Biochemist: The target is UPF0102 protein EXQ84_07645, from Alphaproteobacteria.

Target sequence: MSSAHVTAERRGRLAETLCVIALNLTGWRIVARRLRSKRGTGLGEIDIIARRGQTVAFIEVKARTDVAAAIESVTASQRARIARSAEVYLHQRPNLADCHARFDVMVLGGGLLPRRIVDAWRP

Starting minibinder: DEEKEAAEIIFRLFFQGRYLEALFEGSSPSSSARDRLFYRRFKRYMRRRGFDDLARRLEAEYRRRRA

Computed backbone of the complex, before any changes:
């Protein structure tokens, strides 16, 4: 239990960091990581928020071997919560208010290279 | 330092001939152009983060492969 928890936590942190570097290498600026939300608000956590030009991407990182499974693991409920969190986030930040919001998934499958599913859902 | 560890992993993947294809949204540059773009961006990233030793290793390896 504890050994599996530590390994999963480390893999999750490494996966997220790999995605951050990949985003930087494609010209995205990381705006925030691990945006938390208060329980009972109906808001979701967001793994990575990144900006390039007039686009702000709200990105979910998934460690799955299958891309379809990774997309399906982001449930309709979670998508709604993330969308609400994104709306709140943008509302509080005038410098981002005119940006186009986009929701992406980054999947780390059997390899260590993240694959990006651009515009994976729309609220 | 997880960021340096992740940078080391990406460094190795680059020289194994594997590219982050998802990184080139809506375009598919030639392999030579992708290599040059990736090299320039990765070197800049490492220097910006203070990973100068890794940046020097990247430069040396890139030069060796072009020789």
């Amino acid at each position: 239990m504890s050994s599996a928890h530590v390994t999963a936590e480390r893999r999750g942190r490494l996966a997220e960091t790999l995605c951050v570097i990949a985003l930087n290498l494609t010209g995205w600026r990381i705006v925030a990581r691990r945006l938390r939300s208060k329980r009972g608000t109906g808001l979701g956590e967001i793994d990575i928020i990144a900006r390039r030009g007039q686009t702000v991407a709200f990105i979910e990182v998934k460690a799955r071997t299958d891309v379809a499974a990774a997309i399906e693991s982001v449930t309709a409920s979670q998508r709604a919560r993330i969308a609400r969190s994104a709306e709140v986030y943008l509302h509080q930040r005038p410098n981002l208010a005119d940006c186009h919001a986009r929701f992406d998934v980054m999947v780390l499958g059997g390899g260590l290279l993240p694959r990006r599913i651009v515009d994976a859902w729309r609220p | 330092d997880e960021e340096k560890e992740a940078a080391e992993i990406i460094f190795r993947l680059f020289f194994q001939g594997r590219y982050l294809e998802a990184l080139f949204e809506g375009s598919s540059p030639s392999s030579s152009a992708r290599d040059r773009l990736f090299y320039r961006r990765f070197k800049r990233y490492m220097r910006r983060r203070g990973f100068d030793d890794l940046a020097r290793r990247l430069e040396a390896e890139y030069r060796r492969r072009r020789a």

Structural biologist: All structures and outcomes here are computed predictions, plausible but untested by experiment.

Biochemist: Should I expect the binder mutations Ala7 to Leu and Leu23 to Met to change binding?

Structural biologist: Yes, the prediction is far better, and this variant becomes the current lead. In the binder's first helix, Ala7 only grazes target Ile21, whereas Leu7 rests against it, plausibly burying more hydrophobic surface. In the second helix, Met23 keeps leucine's contact with target Ala22 but loses Thr26. Neither mutation can be credited alone.

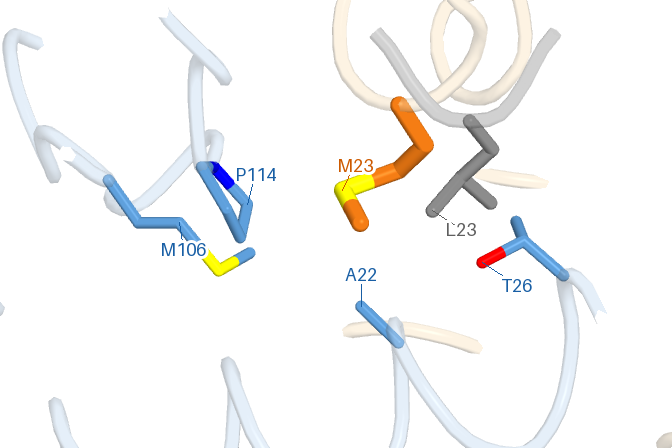
Leu23 to Met near target Ala22, Thr26, Met106 and Pro114, with the old side chain gray, the new one orange and target residues blue. Only one of the repeated predictions is pictured each time, with dashes for its possible hydrogen bonds; the text follows the consensus of the predictions, so the two can differ.

Biochemist: How does a variant with Leu7 to Lys and Ala22 to Val compare with that lead?

Structural biologist: It is predicted to bind far more weakly. In the lead, binder Leu7 meets target Ile21, and binder Ala22 meets target Leu113. The variant cannot be placed reliably, so a charge beside Ile21 and crowding near Leu113 are only possible causes.

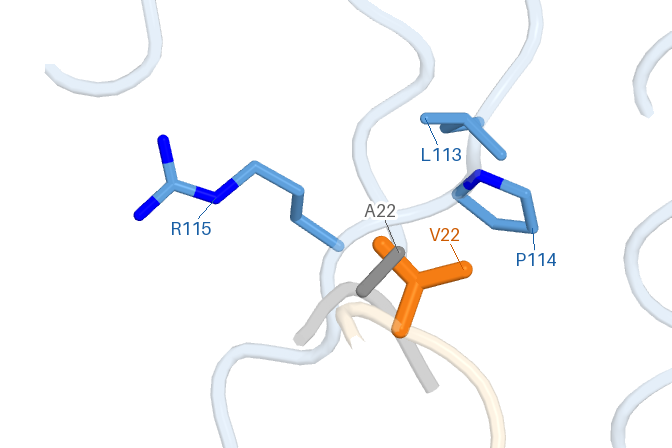
Binder Ala22 to Val, with target Leu113, Pro114 and Arg115.

Biochemist: How would you describe the impact of Ile9 to Val with Arg18 to Trp?

Structural biologist: Negative, by the prediction. Ile9 spans target Leu14, Leu18 and Leu112, and the shorter valine loses Leu14. Trp18 leans on target Leu113, which arginine only brushes, but binder Ala22 loses that same leucine. The added ring apparently cannot make up for the losses.

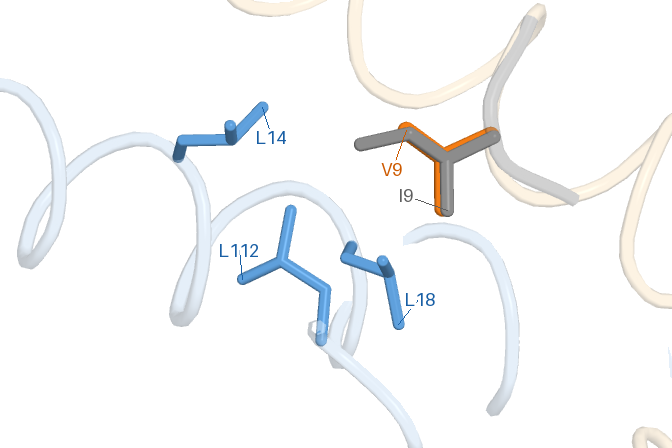
Ile9 to Val, with target Leu14, Leu18 and Leu112.

Biochemist: Does Glu25 to Val bring about stronger binding?

Structural biologist: No, predicted binding roughly matches the lead, which stays. This loop glutamate forms a salt bridge with target Arg102 and touches Val118, while valine merely skims target Arg116. Binder Tyr19 gains contact with target Ala22, which may offset the loss.

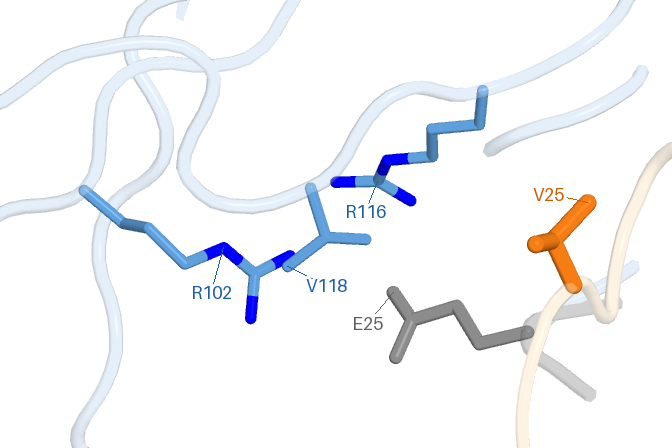
Glu25 to Val, with target Arg102, Arg116 and Val118.

Biochemist: Do Glu3 to His and Tyr19 to Phe reduce affinity?

Structural biologist: No, they raise predicted affinity, and both join the lead. The old residues hardly reach the target. Now His3 lies against target Ile21, Phe19 sits on target Ala22 and Pro114, and binder Met23 gains target Met106. Shedding the hydroxyl may suit this nonpolar patch, though the histidine could matter too.

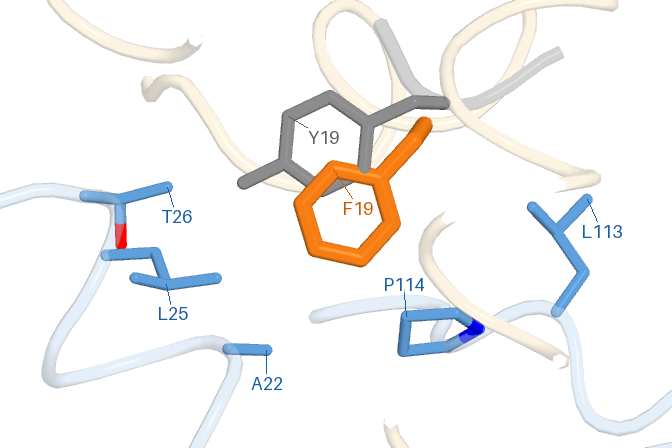
Tyr19 to Phe, with target Ala22, Leu25, Leu113 and Pro114.

Biochemist: Would Glu5 to Leu with Leu13 to Ile tighten or loosen the grip?

Structural biologist: Loosen it, as modelled. Leu5 retains contact with target Leu14 but cannot reproduce glutamate's salt bridge to target Arg10. Ile13 touches target Leu113 as leucine does, and binder Met23 loses target Thr26. The missing charge pair is a reasonable suspect, but it is not isolated.

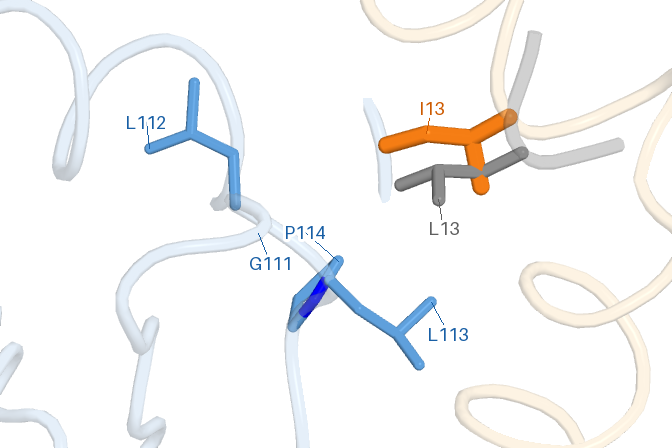
Leu13 to Ile, with target Gly111, Leu112, Leu113 and Pro114.

Biochemist: Should I expect Ala6 to Trp to leave binding intact?

Structural biologist: No, expect a large change for the worse. Ala6 tucks against Thr17 and Leu18 on the target helix. With tryptophan, no dependable bound arrangement emerges, which suggests the helices sit too close to admit a bulky ring.

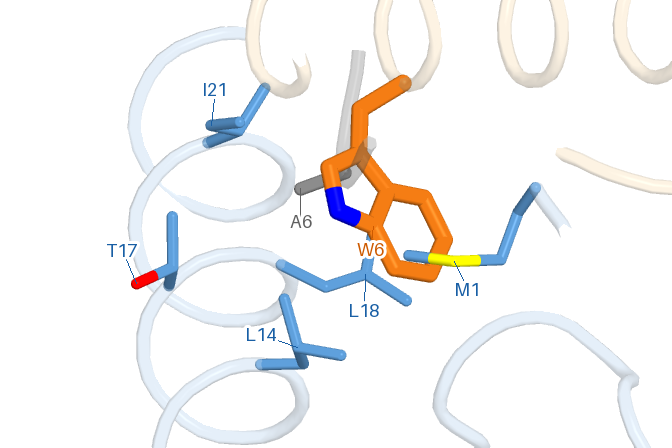
Ala6 to Trp, with target Leu14, Thr17, Leu18 and Ile21.

Biochemist: Describe how the variant with Ile10 to Arg and Glu25 to Ala binds.

Structural biologist: Far more weakly than the lead, the prediction says, and its placement is uncertain. Ile10 normally covers target Leu18 and Ile21, while Glu25 pairs with target Arg52, Arg102 and Arg116. Since an earlier lead tolerates valine at 25, I suspect the arginine on a hydrophobic surface, without excluding the alanine.

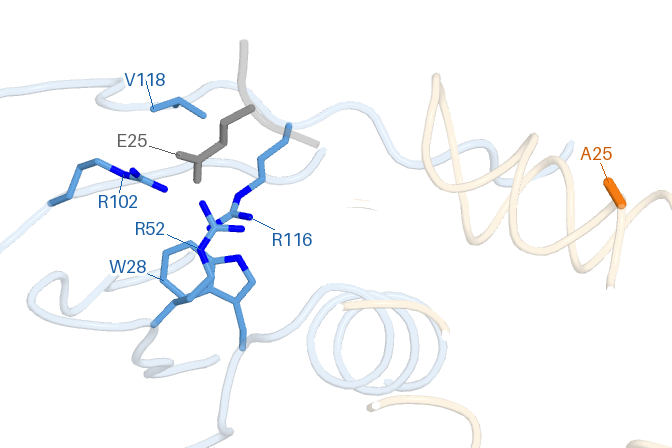
Glu25 to Ala, with the variant laid onto the earlier design's pose, near target Arg52, Arg102 and Arg116.

Biochemist: What is the impact of Leu13 to Gln with Arg41 to Leu?

Structural biologist: It is predicted to be negative. Gln13 keeps contact with target Leu113 and adds hydrogen bonds to the backbone of Gly111 and Leu112. In the binder's third helix, however, Leu41 loses arginine's hydrogen bond to the backbone of target Leu25 and scarcely touches that residue. Binder Glu25 also loses its bridge to target Arg116. The new bonds apparently do not compensate.

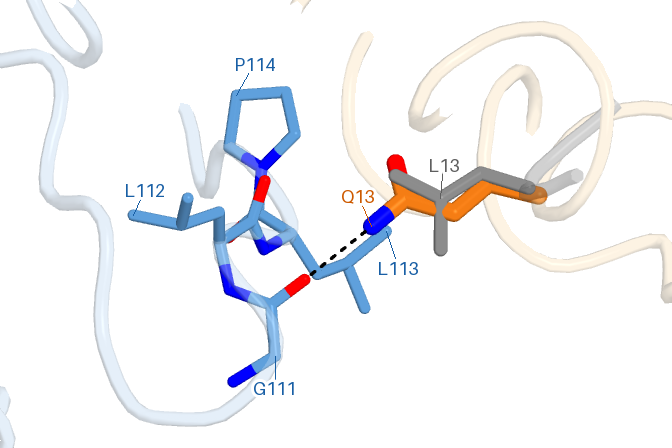
Leu13 to Gln, with target Gly111, Leu112, Leu113 and Pro114.

Biochemist: Do Met23 to Ile and Phe38 to Asp give stronger binding?

Structural biologist: No, modelled binding weakens sharply. Met23 reaches target Ala22, Thr26, Met106 and Pro114, whereas the shorter, branched isoleucine keeps only Ala22. Phe38 covers target Leu25, but aspartate finds no lasting partner. Both mutations remove nonpolar contact, so both may contribute.

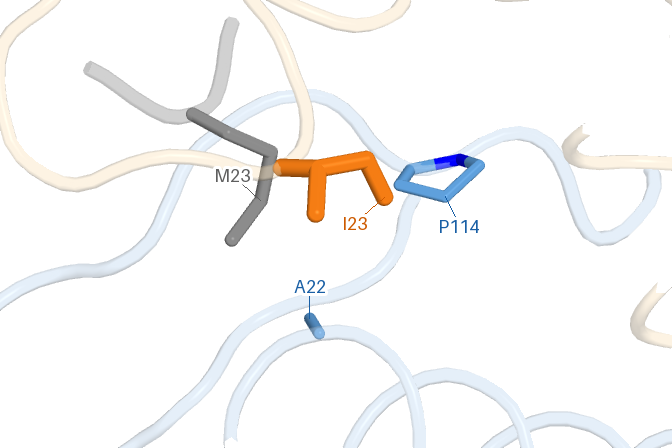
Met23 to Ile, with the old binder laid onto the new pose, near target Ala22 and Pro114.

Biochemist: Does Ser31 to Pro reduce affinity?

Structural biologist: No, it greatly raises predicted affinity, and this becomes the current lead. Neither residue touches the target consistently, so direct contact does not explain it. Elsewhere, binder Met23 gains target Leu23 and Arg116, including a backbone hydrogen bond to the latter, while contacts with target Val118 and Asn24 disappear. Proline may stiffen the beginning of the third helix and help position the preceding loop.

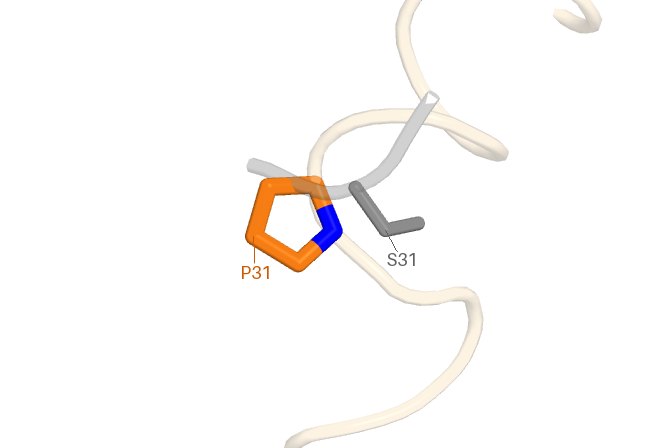
Ser31 to Pro, with no target residue close enough to be drawn.

Biochemist: Would Tyr45 to Thr tighten or loosen the grip?

Structural biologist: Loosen it considerably, in the prediction. Tyr45 extends from the third helix over target Ile21 and Leu25, while threonine only brushes Leu25. Binder Phe19 and Phe38 also lose target Pro114 and Thr26, respectively. Threonine seems too short, despite added contacts from the binder's first helix.

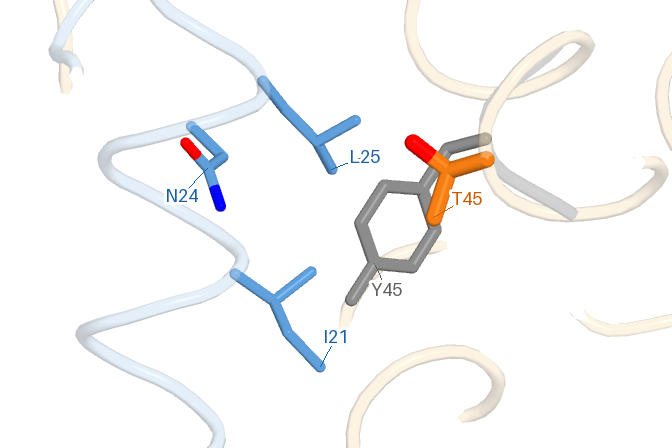
Tyr45 to Thr, with target Ile21, Asn24 and Leu25.

Biochemist: Should I expect Phe19 to Met with Tyr45 to Phe to change binding?

Structural biologist: Yes, the computed result is far worse. In the lead, Phe19 fits against target Ala22, Leu113 and Pro114, and Tyr45 against target Ile21 and Leu25. The variant has no trustworthy bound structure, so I cannot separate losing the ring at 19 from losing the hydroxyl at 45.

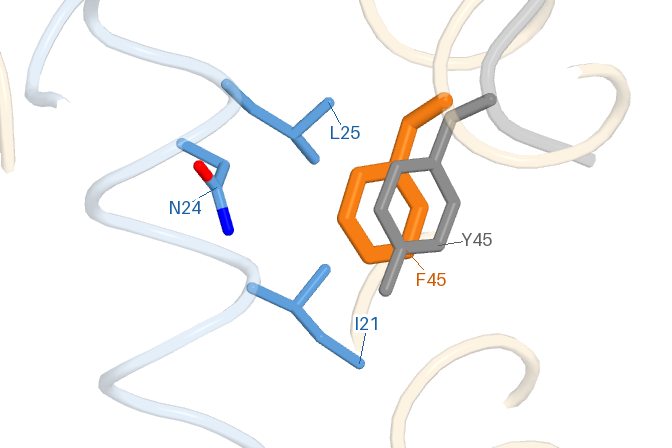
Tyr45 to Phe, with target Ile21, Asn24 and Leu25.

Biochemist: How does the Phe38 to Met variant compare with the lead?

Structural biologist: It is expected to bind much more weakly. Phenylalanine covers target Leu25 and Thr26, while methionine holds only Leu25. Binder Met23 also loses target Thr26 and its hydrogen bond to Arg116. A rigid ring may support this region better than a flexible chain.

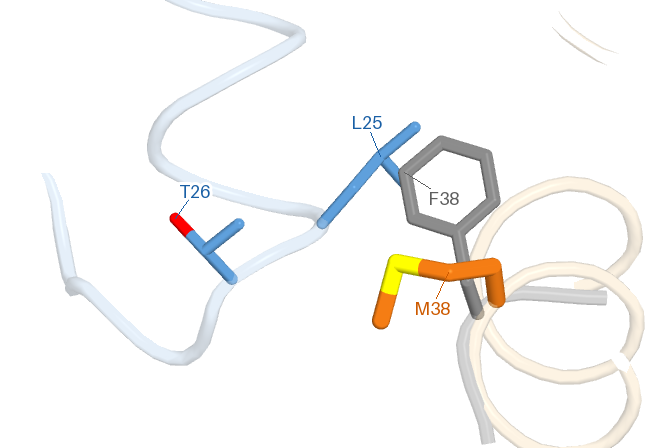
Phe38 to Met, with target Leu25 and Thr26.

Biochemist: How would you describe the impact of Phe24 to Met?

Structural biologist: Strongly negative, as predicted. Phe24, in the binder's loop, rests on target Thr26, which methionine hardly reaches. Binder Phe38 loses Thr26 too, and the hydrogen bond from Met23 to target Arg116 goes. This ring may likewise brace its neighbors.

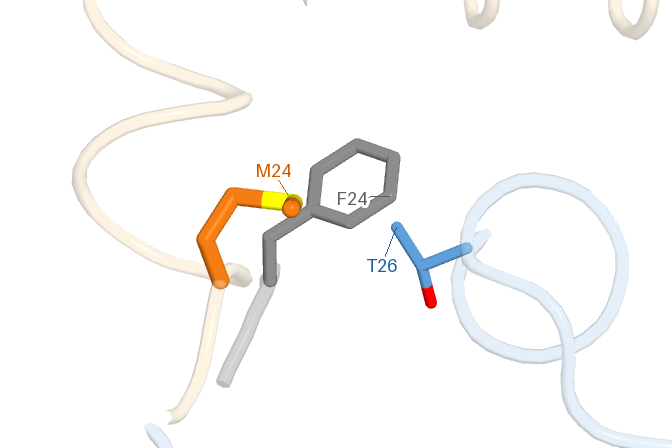
Phe24 to Met, with target Thr26.

Biochemist: Do Glu25 to Thr and Arg41 to Ile bring about stronger binding?

Structural biologist: No, predicted binding falls steeply. Thr25 gives up the salt bridges to target Arg52, Arg102 and Arg116. Ile41 still touches target Leu25, but its side chain cannot hydrogen bond to that backbone. Binder Met23 loses contacts as well. The earlier tolerance of valine at 25 may implicate position 41, although the lead has changed since.

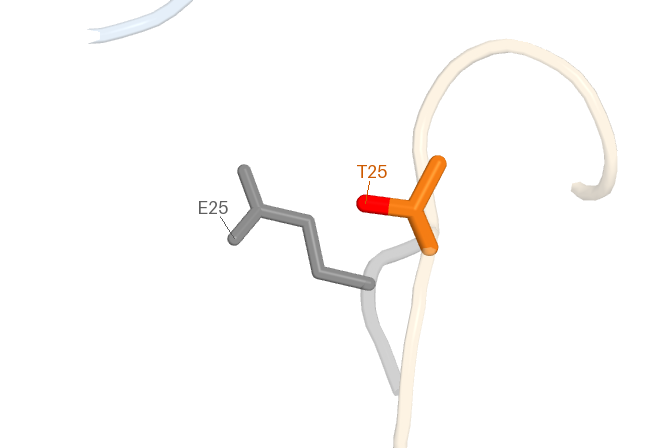
Glu25 to Thr, with the old binder laid onto the new pose and no target residue close enough to be drawn.

Biochemist: Does Tyr45 to Leu reduce affinity?

Structural biologist: Yes, computed affinity drops greatly. Leucine only skims target Ile21 and Leu25, which tyrosine covers. Binder Arg41 loses its hydrogen bond, and contacts from Phe19 and Phe38 thin out as with threonine at 45. Hydrophobicity alone seems insufficient here.

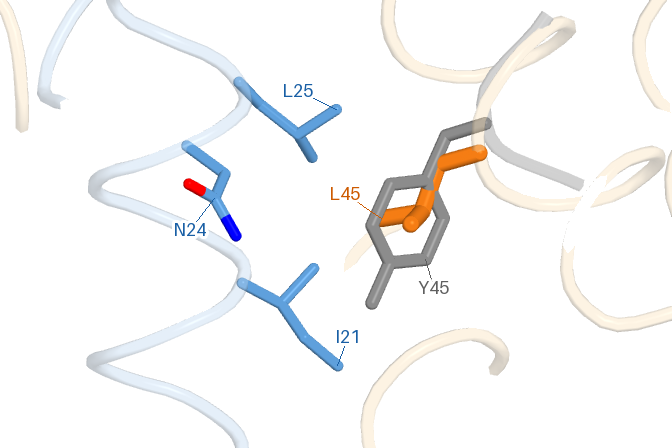
Tyr45 to Leu, with target Ile21, Asn24 and Leu25.

Biochemist: Which design is best overall?

Structural biologist: The one carrying Glu3 to His, Ala7 to Leu, Tyr19 to Phe, Leu23 to Met and Ser31 to Pro. It is predicted to bind far better than the start, with a confidently modelled interface.

Final sequence: DEHKEALEIIFRLFFQGRFLEAMFEGSSPSPSARDRLFYRRFKRYMRRRGFDDLARRLEAEYRRRRA

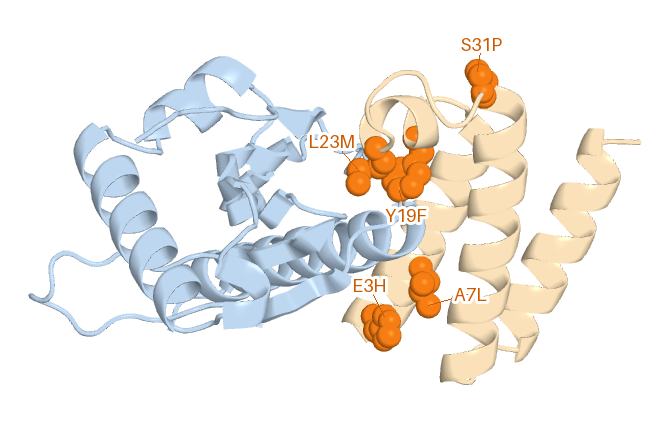
The final complex, with the target pale blue, the binder pale orange and side chains that differ from the start as orange spheres.

Biochemist: So what does this target want from a binder?

Structural biologist: The predictions favor fitted hydrophobic cover over the target helix from Leu14 to Thr26 and its loop from Leu112 to Pro114. On the binder, that means a small Ala6, aliphatic Leu7, Ile9, Ile10 and Leu13, a long Met23, and rings at Phe19, Phe24, Phe38 and Tyr45. Pro31 appears to help indirectly.

Around that core, the favored design pairs binder Glu2 and Glu5 with target Arg13 and Arg10, and binder Arg41 with the backbone of target Leu25. Binder Glu25 faces an arginine cluster, though it is replaceable in an earlier lead.

The predictions disfavor bulk at 6 and trading away the rings at 24, 38 or 45. Less certainly, because those mutations come in pairs, they also disfavor charges on the hydrophobic face and nonpolar replacements at 5 or 41.